Interviewer: What chemical problem does this site on the AP complex sigma subunit of Batrachochytrium dendrobatidis pose?

Designer: A binder must cover greasy helical surfaces while also pairing with the charged side chains beside them. Every structure and binding outcome here is a computer prediction, not a measurement.

Interviewer: The target sequence is MIEYFIVFSKYGKMRLKRLFKTVSSGKKSQIMNDTMAQILKRTNAMSNILDFRGSRLIYKRYASLYFCASIEENDNELITLELIQRYVQLLDAYFGNVCELDIIYGIVEAYIILDELLIAGEMAEPNLRGLLKSITKCETIEQDLAIMENLIGHSVF

The starting minibinder, our first reference, is DEFAKKYGYKSKESFIQAIIIFIELQFGDDEDFDLEDDEEDDLESLLILMQGAQKIYGVSPEEVLERAAKINPKLKKKAKKLLEKVVEAIKKQ

Here is the predicted structure of the unmutated complex.
């Protein structure tokens, strides 16, 4: 299971946080910020997979953004990496050459797209998806995701 | 305005609600929340969102954070601290 998913800039600015595993509220920001710091230390020659504090981190850089999933040590890293690649592809298709500003202002759409890919991931707030869709100007996000899946193949979970 | 078409939600109320959801997701469960140097990196997205809401709908940070505190009482103390930081950051601009 994916424990959490984060998106951050190469300059150390957190853009999106999505936590699926329950931890004490005092540790949520610390864990995610520590993960960001660990990833930003790494060079391009290093693996996109590392173990950190009993979890396995899978990440990928796309332009000025980093995308990271924390998984349990016994989970499949290759499936997780493919999921990250699909998320980036969907963001790029939805926003058109996605950039940091698109994530910031389109935060609701970014969450909807992420949650649609991570349905197998545990939803901490079951009504969150419905609330997010009710406030977005794009009620066709599910249709757009289905069209994107047909264009990029059957790799979306 | 093209900016409003691209980034404005359905309405002023929808934009405010999106900011409240962002605050709940990014800051909502941290009971030992500390707005020191570490939280300044988390504040940039909030500042940009607040500036966007002000640009598109004329919504003040005070209005957004007051609404957040009313909807979720656990955010009341955090909303006061966030407001102080947001106002300070806007004045530095």

Assess whether I21L+E44Q damages binding.

Designer: It does; predicted binding suffers greatly. Binder I21 rests against target L131 and L132, and binder E44 forms a salt bridge with target R15. Leucine changes the branching and glutamine removes the charge, but the candidate has no reliable pose, so either could be responsible.

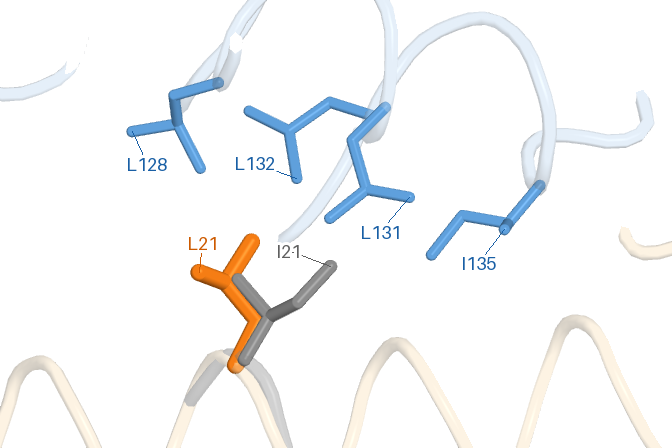
I21L overlaid on the earlier pose near target L128, L131, L132 and I135, with the old side chain gray, the new orange and the target blue. Each close-up shows one of several predicted models, with close polar atoms joined by dashes; the discussion ignores those that don't recur across predictions.

Interviewer: How's binding affected by A4Q+F22R?

Designer: Very negatively, in the prediction. Binder A4 has no lasting contact, whereas F22, in helix 2, lies against target I107. Putting a charge on that greasy spot is the likelier problem, though no dependable pose emerges to show it.

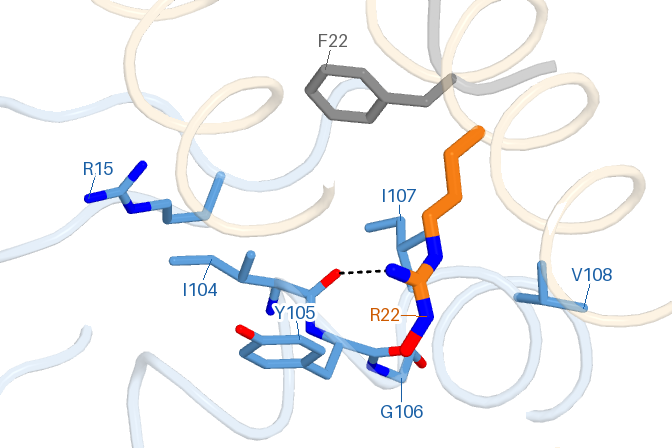
F22R near target R15, I104, I107 and V108.

Interviewer: Can S14R+E31S+I48L be regarded as beneficial?

Designer: No, it is predicted to be highly detrimental. In the reference, S14 touches target I135, E31 grazes target S25, and I48 sits on target I104 and Y105. Arginine may suit I135 poorly, or leucine may fit differently; the model cannot place this candidate with confidence.

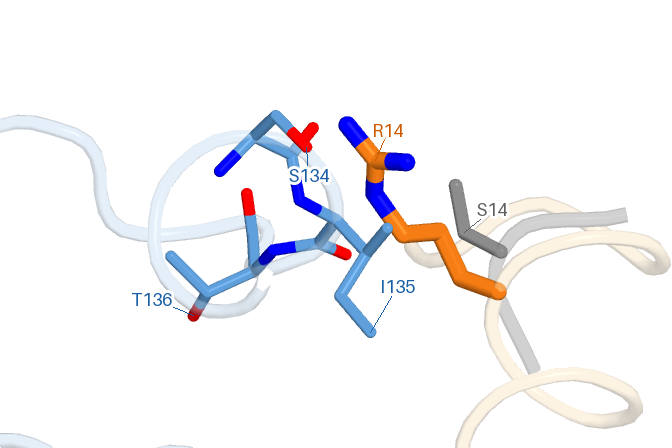
S14R overlaid on the earlier pose beside target S134, I135 and T136.

Interviewer: I'm deciding whether to order D30A. Does it bind better or worse than the reference?

Designer: Worse; predicted binding drops. Binder loop residue D30 hydrogen-bonds to target S29, which alanine's methyl cannot do. The pose becomes uncertain, suggesting that this aspartate helps hold the starting arrangement.

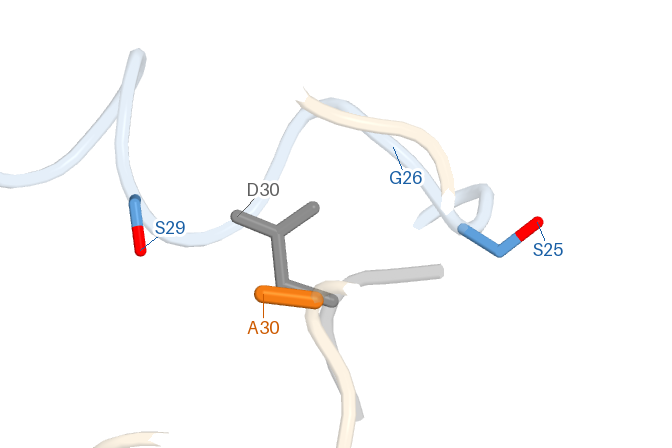
D30A near target S25, G26 and S29.

Interviewer: Does S14L+I21A+E39Y reduce affinity?

Designer: No, predicted affinity rises sharply, and this becomes the reference. Binder L14 offers target I135 a greasy partner in place of serine. A21 gives up isoleucine's packing and only brushes target V108, L132 and I135, while Y39 rests on target S29, which glutamate scarcely reached. Binder D41 gains a hydrogen bond to the target M14 backbone as S45 loses one, and D30 releases S29. Helix 2 may seat better, but no single mutation can take the credit.

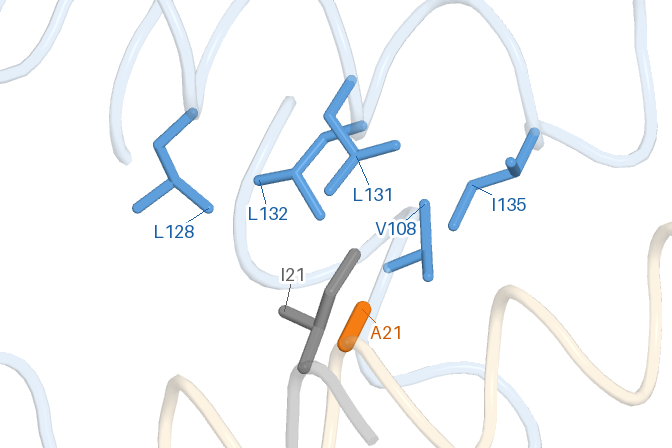
I21A facing target V108, L131, L132 and I135.

Interviewer: Claim: Y9W+L25Y and the reference bind about equally. True or false?

Designer: False; the candidate is predicted to bind far worse. Binder Y9 lies against target K137, and L25 against target Y111 and L128. Both replacements are bulkier, so crowding is plausible, but there is no trustworthy pose to confirm it.

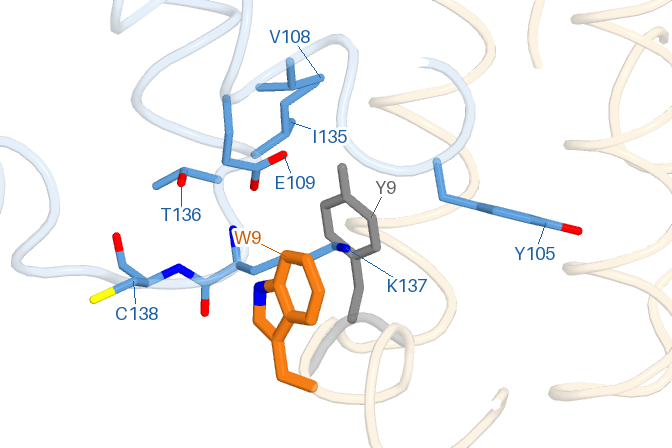
Y9W overlaid on the earlier pose near target Y105, I135 and K137.

Interviewer: Assess whether D37E damages binding.

Designer: It doesn't; predicted binding is stable. This binder loop position keeps its charge and has no persistent target contact either way. The reference stays.

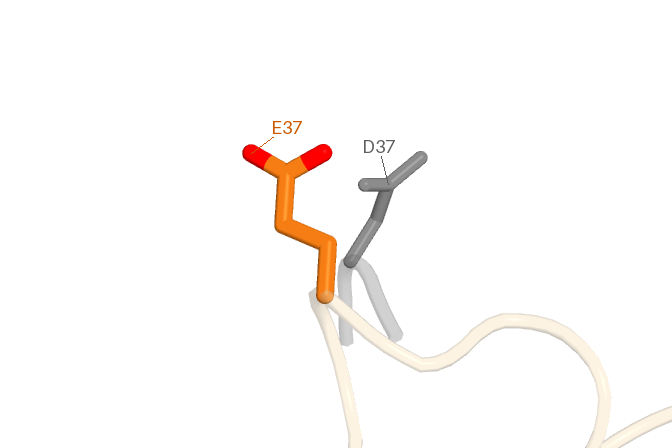
D37E, with no target residue close enough to draw.

Interviewer: How's binding affected by R67M?

Designer: Positively, the model says, and it is carried forward. Neither arginine nor methionine at this helix 4 position engages the target, and binder Y39 loses its contact with target S29. The contacts don't explain the gain.

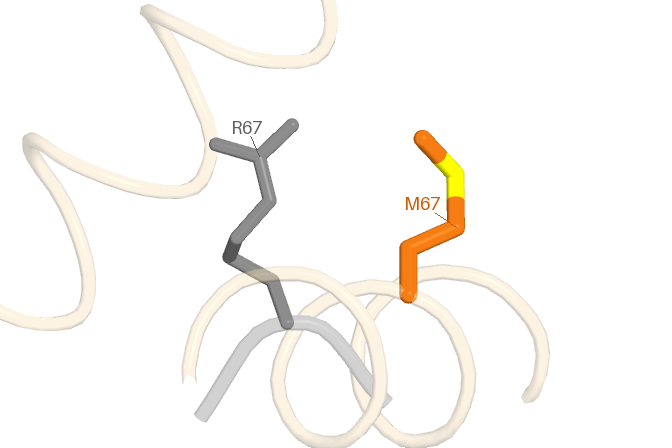
R67M, with the old binder overlaid on the new pose and no target residue nearby.

Interviewer: Can Y9N+G52Y be regarded as beneficial?

Designer: No, the prediction is strongly detrimental. Binder Y9 now covers target I135, T136 and K137, and asparagine lets go of them all. Y52 presses on target Y105, which glycine hardly met, but binder F15 loses its packing there and I48 its hydrogen bond. The added ring may displace Y105's existing partners. New contacts, including a salt bridge from binder K10 to target E109, don't compensate.

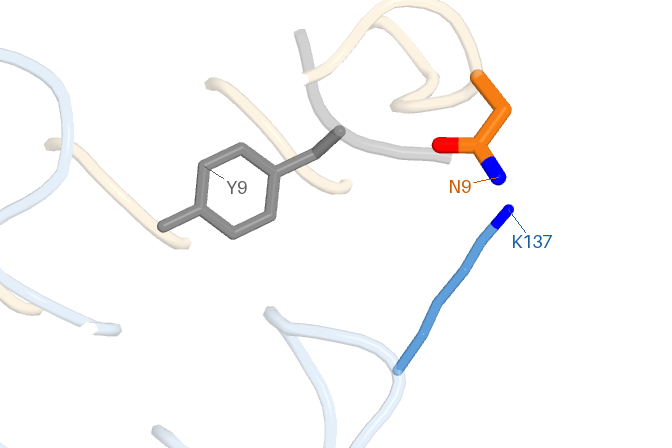
Y9N near target K137, with the old binder overlaid on the new pose.

Interviewer: Should I order Y9G+A21L+E44R? Is it better or worse than the reference?

Designer: Much worse; predicted binding collapses and no convincing pose remains. Glycine removes the Y9 ring, and leucine adds bulk where A21 skims the target. Arginine puts a positive charge where E44 pairs with target K13 and R15, so repulsion is likely, though any of the three could hurt.

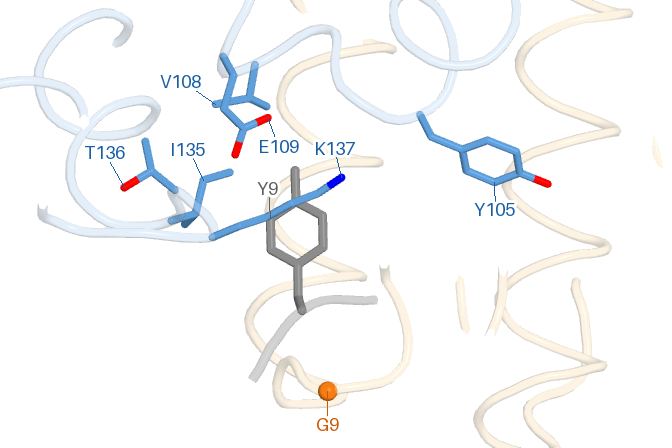
Y9G overlaid on the earlier pose near target I135, T136 and K137.

Interviewer: Does A21P+L25F+L35M reduce affinity?

Designer: Yes, predicted affinity falls steeply. Binder P21 reaches target V108, but proline tends to distort a helix. F25 keeps target Y111 while losing leucine's contacts with L128 and L132, and position 35 stays uninvolved. Binder L14 also leaves target I135, consistent with a disturbed helix 2.

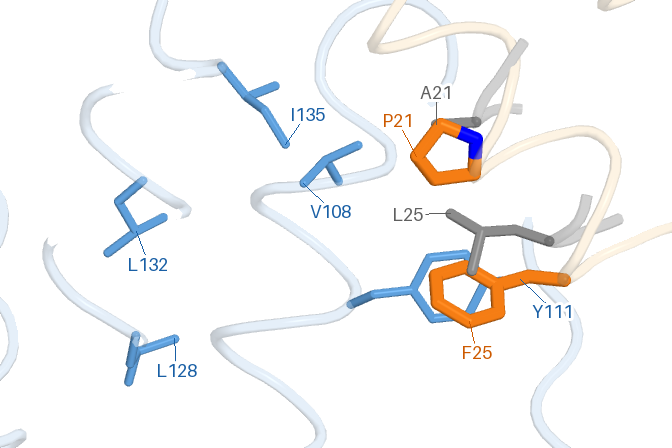
L25F and A21P near target V108, Y111, L128 and L132.

Interviewer: Claim: K6R+A79V and the reference bind about equally. True or false?

Designer: False; the candidate is predicted to bind better and becomes the reference. Binder R6 keeps lysine's salt bridge with target D102 and adds hydrogen bonds to the backbone of target F95 and G96, as its broad guanidinium group allows. Binder Q17 and L25 each lose a packing contact. Position 79 stays off the interface, so arginine is the more visible explanation, though it isn't isolated.

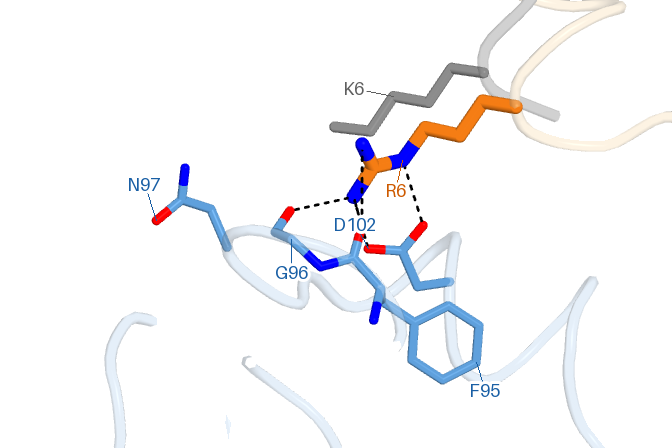
K6R beside target F95, G96 and D102.

Interviewer: Assess whether R6K+Y9D damages binding.

Designer: It does; predicted binding suffers badly, leaving no credible pose. Lysine gives up the group that bonds to the target backbone, and aspartate replaces the ring lying on target I135 and K137. Earlier references tolerate K6, so I suspect Y9D more.

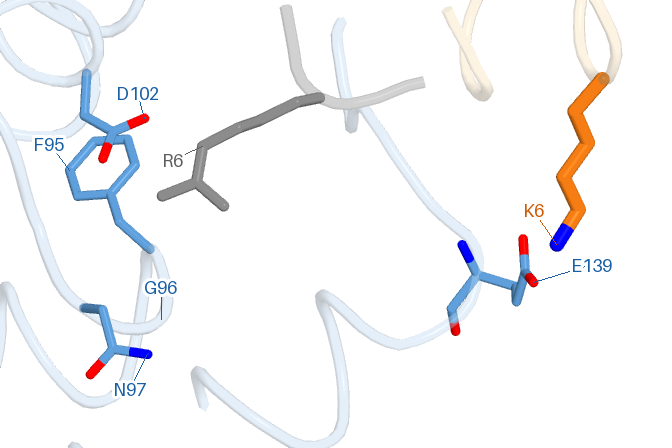
R6K overlaid on the earlier pose near target F95, G96 and D102.

Interviewer: How's binding affected by Y9F+Q26F?

Designer: Negatively, by prediction. Binder F9, lacking the hydroxyl, only grazes target Y105 and I141. Q26 hydrogen-bonds to target Y111 and the K17 backbone; F26 lies along target M14 through K17, but its ring cannot make those bonds. The pose shifts and binder D41 loses its bond to M14. Extra packing seems a poor trade for these polar contacts.

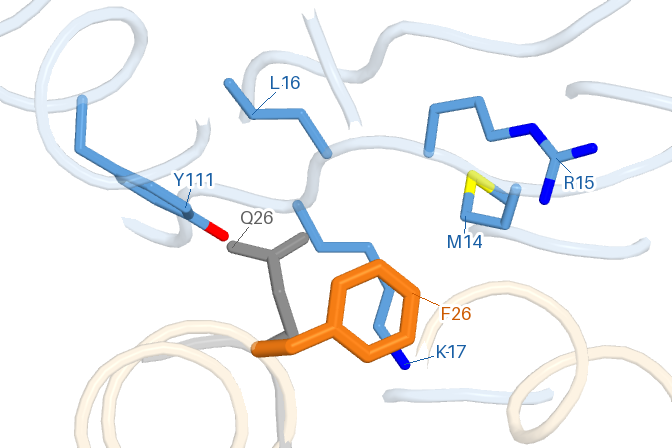
Q26F near target M14, R15, L16, K17 and Y111, with the old binder overlaid on the new pose.

Interviewer: Can F15M+S45M be regarded as beneficial?

Designer: No, it is predicted to be very detrimental. Binder M15 still touches target Y105. M45 spreads over target R15, I104 and I107, but loses serine's hydrogen bond to R15. Binder Y7 and L25 lose hydrogen bonds too, so the longer side chain may wedge the surfaces apart, although the missing F15 ring could also matter.

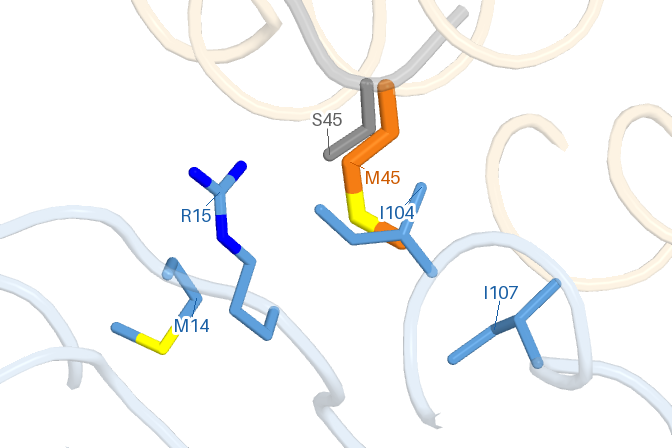
S45M near target M14, R15, I104 and I107.

Interviewer: Which design comes out best overall?

Designer: The one carrying K6R+S14L+I21A+E39Y+R67M+A79V, predicted to bind far better than the start, with a confidently modelled interface.

Its sequence is DEFAKRYGYKSKELFIQAIIAFIELQFGDDEDFDLEDDYEDDLESLLILMQGAQKIYGVSPEEVLEMAAKINPKLKKKVKKLLEKVVEAIKKQ

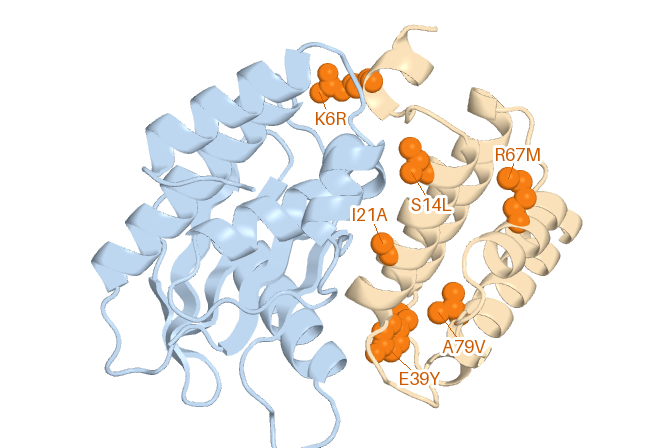
The final complex, with the target pale blue, the binder pale orange and side chains differing from the start as orange spheres.

Interviewer: What does this target want from a binder?

Designer: The predictions favor a greasy center: binder F3, Y7, F15, I48 and L49 around target Y105, F22 on I107, and L25 on Y111 and L128. Near target I135, they favor tyrosine at binder position 9, leucine at 14 and alanine at 21.

Around that center, they favor matched polar groups: binder R6 for target D102 and the nearby backbone, acidic D41, D42 and E44 for target K13, R15 and K17, and Q26 and S45 for hydrogen bonds.

They disfavor replacing Y9, putting aromatic rings at 25, 26 or 52, adding charge to greasy contacts, or removing E44's acid. Those warnings come from combined mutations, so each remains an inference.